Q: The target is phosphoglycolate phosphatase from Paracoccaceae.

Target sequence: MAAIIFDLDGTLVDSVPDIHAAVTLMLADHQASPMDMSQVRSFIGNGVPALISKVMEARDEDPADAKRHAQLEATFMRHYTAAPAKLSQLFPGVRKALLKLQGAGHAMALCTNKPIIPARAMLASFELENLLPLVIGGDSLPVRKPDPAPLHAAARAMGADPVLYIGDSEVDAEAAERAAIPLMLFTQGYRKSPIAALTHSATFDHFDELPRLISRFADR

Starting binder: MRRRYRRISRSTRRAVIELARRLRERGLITEKDEKNIIFHLREAYNIEELYVIIALIEFYIKRRREQ

In silico complex, binder last:
Amino acid sequence: MAAIIFDLDGTLVDSVPDIHAAVTLMLADHQASPMDMSQVRSFIGNGVPALISKVMEARDEDPADAKRHAQLEATFMRHYTAAPAKLSQLFPGVRKALLKLQGAGHAMALCTNKPIIPARAMLASFELENLLPLVIGGDSLPVRKPDPAPLHAAARAMGADPVLYIGDSEVDAEAAERAAIPLMLFTQGYRKSPIAALTHSATFDHFDELPRLISRFADR
Amino acid sequence: MRRRYRRISRSTRRAVIELARRLRERGLITEKDEKNIIFHLREAYNIEELYVIIALIEFYIKRRREQ
């Protein structure tokens, strides 16, 4: 039995369309033109405050303007929380893999930089909440990935050994390395760097592979 | 077999709320910190999530000490 921690955006769920929709509505509320989906995708991974800073920078606004940043963040969160999973889809094989891992007796948790409320709503929308009962959102602690503390908190709560992390991006790789937790890197998510540039213990490009990979590491 | 949840009891929730209040009154966390602990406690459903609440409290105490 292992403790398996999962990232959400870019790992379990292709969530860019809903994040992009919320950014579009936020910009419209502030009389601003929409941004490309590909540009918004490049801003995902470091949590909502970082997303808002990147949007402001792209629009030649000062992200250090705390009043403006807080205003935009509040508008984004209102739109996003209202429809967090309307356009999103699970990556292929995710549900089947999670069911197999549960059936094998593994403890499973979510550790995401997405805020806790939309993260739980997204899990409920895909009927995953019973498979991932422990959820750490981007606002659950005062720090988020790539700080190792969220991964350490998840590991402590689960109390199982070994601990394994499943993620897709540079943020996940840095968090896992700093936490000293093996990373299984999903290659079809939102990573921008070559795989070789990221510290990881294994890679997979379809969730059908994941139960076998977990078995290999859970055995020693 | 599906993993069974163990819910956080009402008495446990009251104890955590009281702890946060006492910490705030002693200056070990801020009023904003207390509010946030209560928010995340309300969002927590099962016993495993109490470990996250404990971690949150520990971070606030450490941060306050460093100020």

A: Every structure and outcome here is computed, and none has been confirmed by experiment.

Q: What happens when the binder takes M to Y at position 1 and L to P at position 56?

A: M1, in a loop, has no steady contact, while L56, in helix 3, rests against the target's L141 and P142. Predicted binding is weaker, and no reliable pose emerges. Proline may distort the helix and give up a hydrophobic contact.

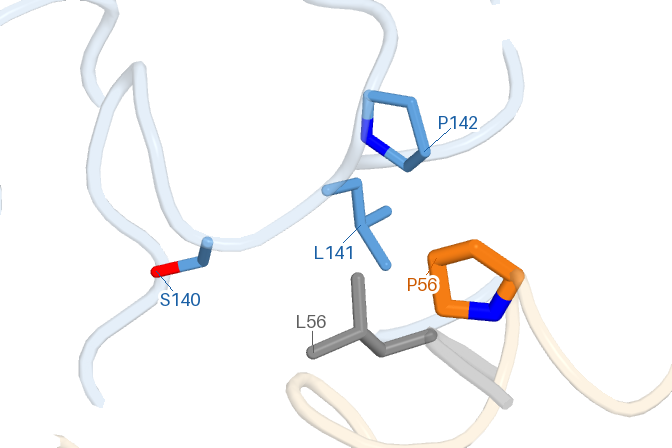
L to P at position 56, overlaid on the earlier pose near the target's L141 and P142, with the old side chain gray, the new one orange and target residues blue. Each close-up shows one of several predicted models, with close polar atoms joined by dashes; the text follows the consensus of the predictions, so the two can differ.

Q: What about E to Q at position 43, E to V at position 49 and L to I at position 56?

A: E43, in helix 2, has a backbone hydrogen bond to the target's R120. E49, in helix 3, forms a salt bridge with that arginine and touches L134, while L56 meets L141 and P142. The design is predicted to bind more weakly, with its placement uncertain. Valine cannot form the salt bridge, which is one possible cause.

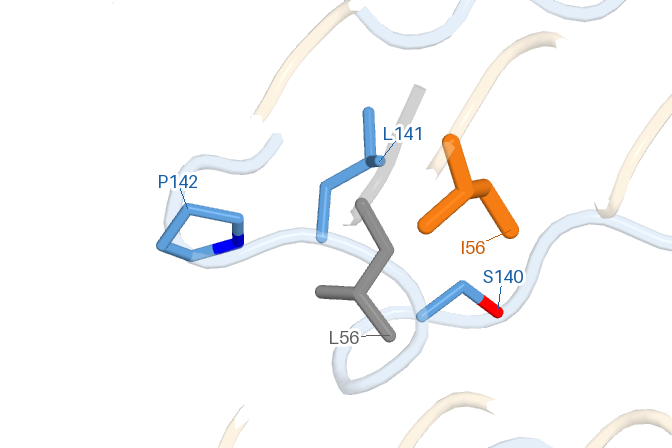
L to I at position 56, near the target's L141 and P142.

Q: And R to M at position 2, E to A at position 49 and Y to E at position 51?

A: R2 has no lasting contact, E49 pairs with the target's R120, and Y51, in helix 3, lies against its A157. These mutations are predicted to destabilize the complex, leaving no dependable pose. Losing both a charge pair and an aromatic contact may be responsible.

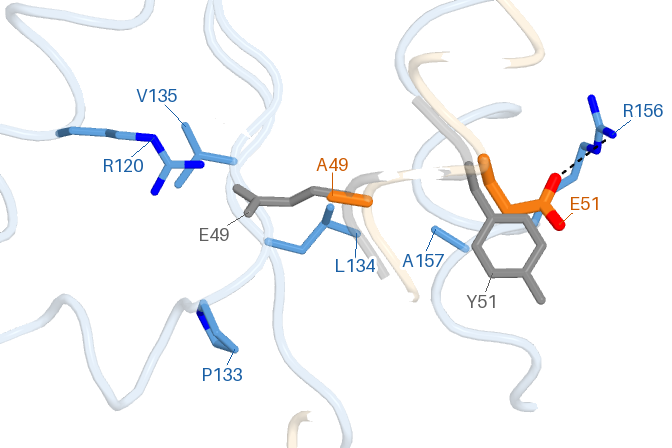
E to A at position 49 and Y to E at position 51, near the target's R120, L134 and A157.

Q: How do Y to H at position 5 and L to V at position 56 fare?

A: Y5, in a loop, touches the target's P133 and hydrogen-bonds to its N130 backbone. L56 covers L141 and P142. Predicted binding is weaker, and the pose is unresolved. Both replacements are smaller and may cover these nonpolar residues less well.

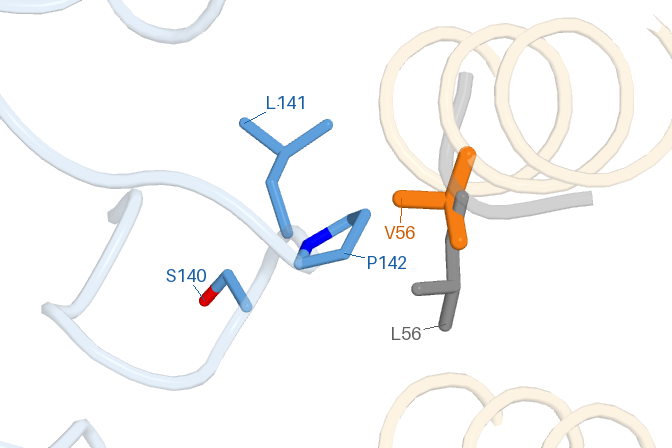
L to V at position 56, near the target's L141 and P142.

Q: What follows from E to Y at position 49, L to M at position 56 and R to K at position 63?

A: E49 pairs with the target's R120, L56 meets L141 and P142, and R63, in helix 3, only grazes P142. The binder is predicted to bind more weakly and has no clear placement. The other two swaps are conservative, so the lost charge at 49 is a plausible cause.

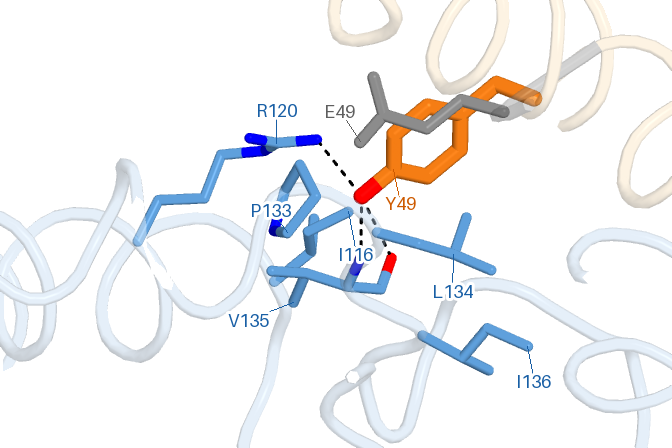
E to Y at position 49, near the target's R120 and L134.

Q: What about A to P at position 55 and F to V at position 59?

A: Both lie in helix 3, where A55 brushes the target's L141 and A153, and F59 presses against P142 and V143. The pair is predicted to destabilize the complex, and no trustworthy pose results. Proline may kink the helix, and valine may be too short.

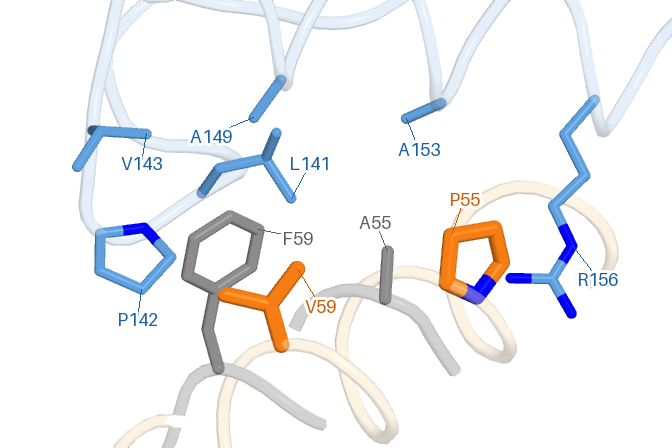
A to P at position 55 and F to V at position 59, near the target's L141, P142, V143 and A153.

Q: What does E to Q at position 48 do?

A: E48, in helix 3, makes only glancing contact with the target's L134 and A157. Predicted binding is stronger, and this becomes the baseline. Q48 settles against A157, and the binder's E49 gains a hydrogen bond to the target's V135 backbone. A neutral amide probably suits this nonpolar patch better than a charge.

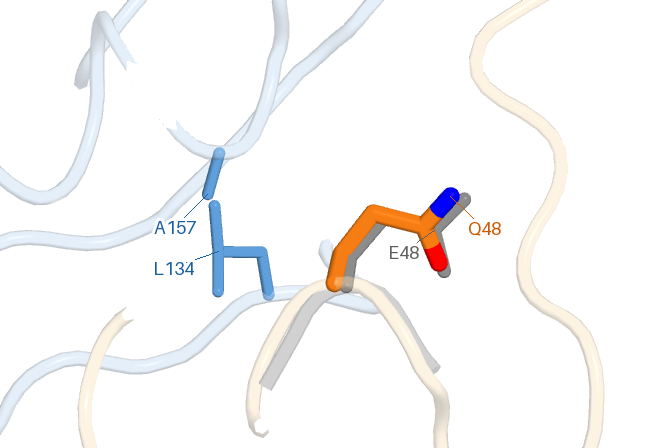
E to Q at position 48, near the target's L134 and A157.

Q: And M to Q at position 1, E to I at position 49 and F to Q at position 59?

A: M1 skims the target's G105, E49 engages R120, L134 and V135, and F59 contacts L141, P142, V143 and A149. The design is predicted to bind much more weakly, without a credible pose. Making a charged site greasy and a greasy site polar probably suits neither.

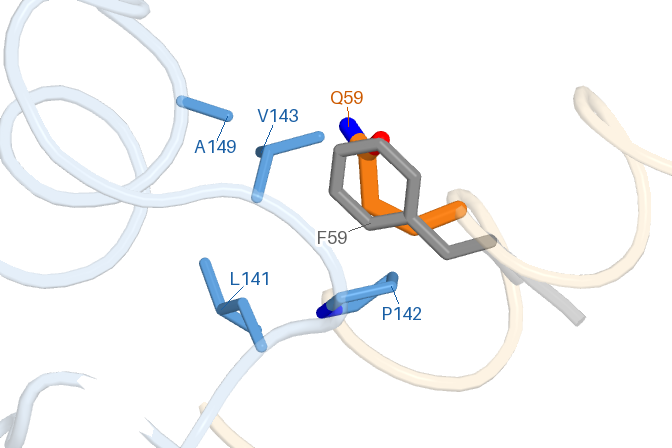
F to Q at position 59, near the target's L141, P142, V143 and A149.

Q: How about H to Q at position 40 and Y to K at position 45?

A: H40, in helix 2, touches the target's D139 and hydrogen-bonds to its backbone. Y45, in a loop, leans on R120. The design is predicted to bind more tightly and becomes the baseline. Q40 keeps the hydrogen bond and touches the target's S140, while K45 rests on R120 despite their like charges. These contacts do not clearly explain the gain.

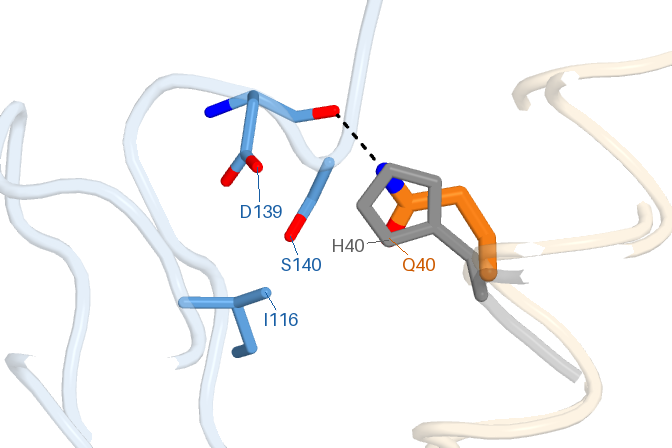
H to Q at position 40, near the target's D139 and S140.

Q: What happens with K to E at position 45 and Y to W at position 51?

A: K45 lies beside the target's R120, and Y51 against its A157. Predicted binding is essentially unchanged, so the baseline stays. E45 forms a salt bridge with R120, W51 reaches the target's R156 as well as A157, and the binder's E43 now touches I116. Perhaps the new charge pair gains little over contact with water.

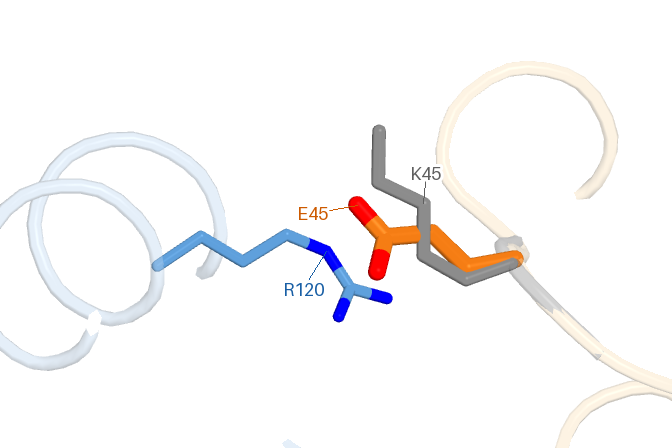
K to E at position 45, near the target's R120.

Q: What about Y to F at position 5, A to R at position 44 and Y to L at position 60?

A: Y5 touches the target's P133, the loop residue A44 grazes R120, and Y60, in helix 3, meets P142. The combination is predicted to destabilize the complex. F5 and L60 keep those contacts. R44 hydrogen-bonds to the target's S140 and V135 backbone but brings positive charge near R120, which the binder's K45 stops touching. Repulsion may outweigh the new bonds, even with the binder's Q40 also bonding to S140 and E43 reaching I116.

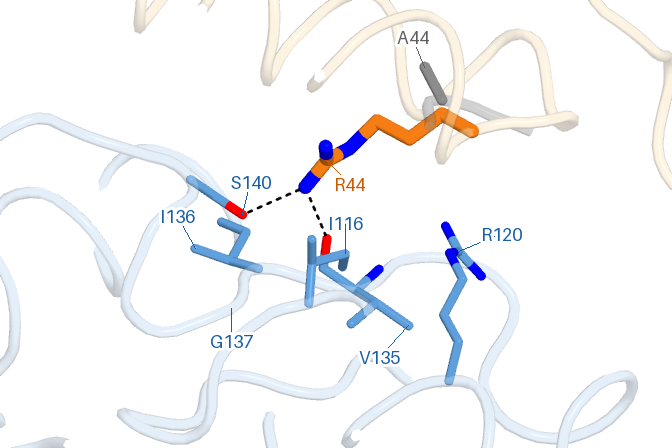
A to R at position 44, near the target's R120, V135 and S140.

Q: And L to V at position 56 with Y to H at position 60?

A: Both old residues rest on the target's P142, and L56 also on L141. Predicted binding is far weaker, with no reliable pose. Shrinking both side chains may leave this hydrophobic loop poorly covered.

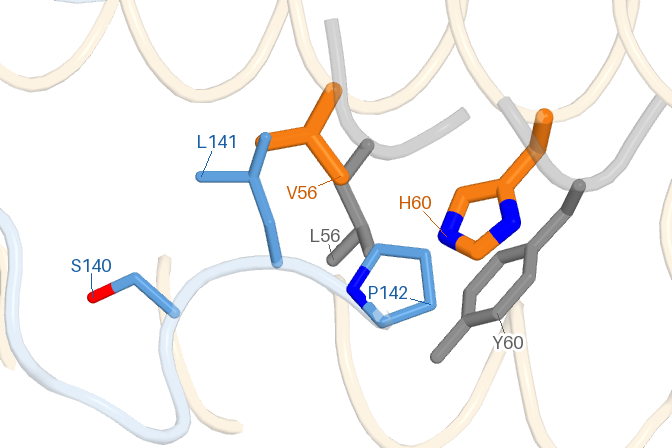
L to V at position 56 and Y to H at position 60, near the target's L141 and P142.

Q: How do E to L at position 49, V to T at position 52 and L to Q at position 56 fare?

A: Along helix 3, E49 engages the target's R120, L134 and V135, V52 sits on I136, and L56 meets L141 and P142. The binder is predicted to bind much more weakly, and its position is uncertain. Removing the salt bridge while making hydrophobic contacts polar is the likely cause.

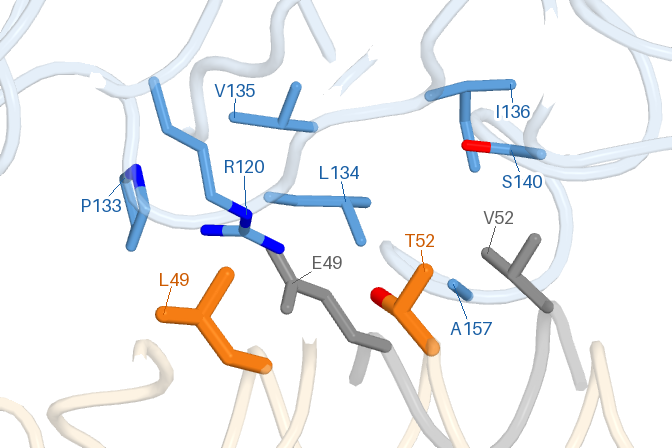
E to L at position 49 and V to T at position 52, near the target's R120, L134 and I136.

Q: What about Q to N at position 40, K to W at position 45 and E to V at position 49?

A: Q40 bonds to the target's D139 backbone and touches S140, while K45 and E49 both meet R120. These mutations are predicted to destabilize the complex greatly, and no convincing pose appears. Valine again rules out the salt bridge, and the shorter asparagine may not reach D139.

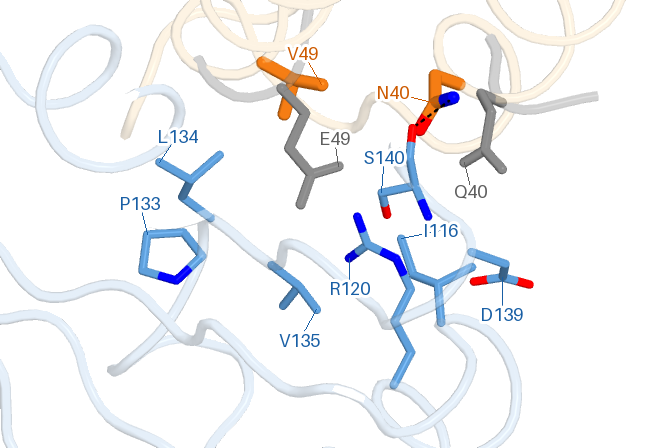
Q to N at position 40 and E to V at position 49, near the target's D139 and R120.

Q: What comes of E to Q at position 43 and F to M at position 59?

A: E43 touches the target's I117 and has a backbone hydrogen bond to R120. F59 lies on P142 and V143. Predicted binding is stronger, making this the baseline. Q43 keeps the bond and meets the target's I116, while M59 contacts P142 and A149. Flexible methionine may fit this nonpolar surface well, though either mutation could be responsible. Q43's earlier loss may reflect the accompanying changes at 49 and 56.

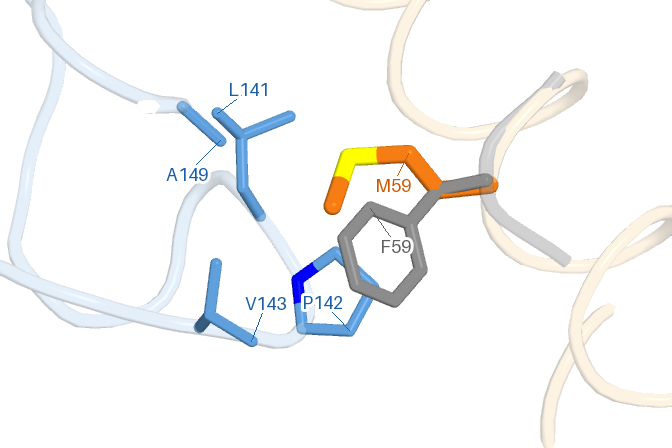
F to M at position 59, near the target's P142, V143 and A149.

Q: And Y to F at position 5, I to R at position 54 and Y to L at position 60?

A: Y5 touches the target's P133 and bonds to its N130 backbone, I54 in helix 3 has no steady contact, and Y60 meets P142. The design is predicted to bind more tightly and becomes the baseline. F5 loses the hydrogen bond, but it and L60 stay on their prolines. R54 makes no lasting contact, and the binder's Q40 gains contact with S140. The contacts leave the gain unexplained. F5 and L60 lost earlier alongside R44, which casts suspicion on that arginine, although the baseline also differed.

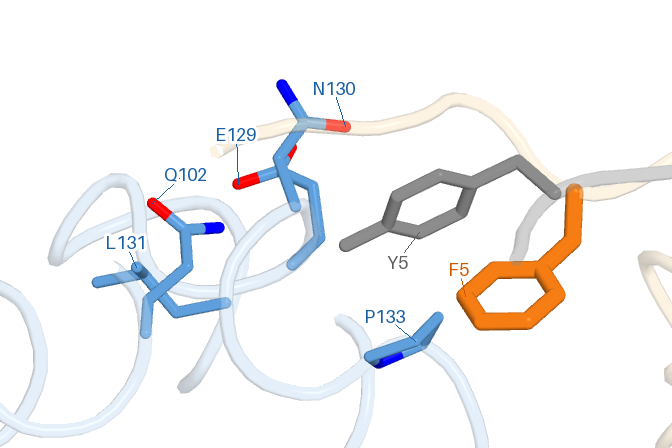
Y to F at position 5, near the target's N130 and P133.

Q: Which design is best overall?

A: That last one, which is predicted to bind far more tightly than the start, with a confidently modelled interface. It carries the mutations to F5, Q40, Q43, K45, Q48, R54, M59 and L60.

Final binder: MRRRFRRISRSTRRAVIELARRLRERGLITEKDEKNIIFQLRQAKNIQELYVIRALIEMLIKRRREQ

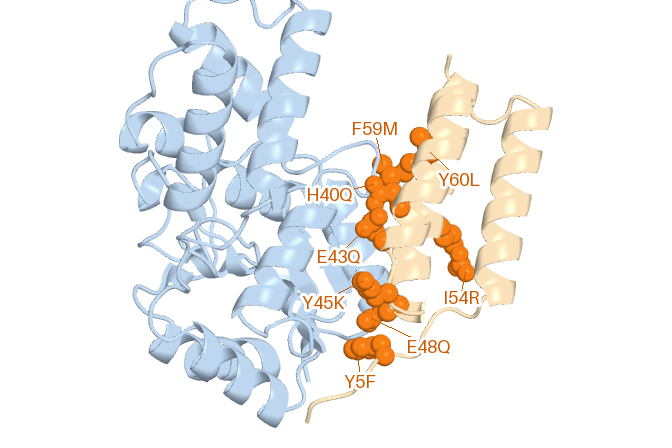
The final complex, with the target pale blue, the binder pale orange and side chains that differ from the start as orange spheres.

Q: What does this target want from a binder?

A: The predictions favor a hydrophobic face on helix 3, with V52 on the target's I136, L56 on L141 and P142, and sizeable nonpolar residues at 59 and 60 along the same loop. Beside it they favor glutamate at 49, paired with the target's R120. Every design replacing E49 or L56 loses, though always with other mutations present.

Around this core, they favor aromatic binder residues at 5, 39 and 51, against the target's P133, I116 and I117, and A157 respectively. Neutral amides suit 40, 43, 46 and 48, with only Q48's benefit shown in isolation. Position 45 appears to tolerate either charge.

They disfavor proline within helix 3, small or polar replacements on its hydrophobic face, loss of the charge at 49 and, more tentatively, arginine at 44 beside the target's R120.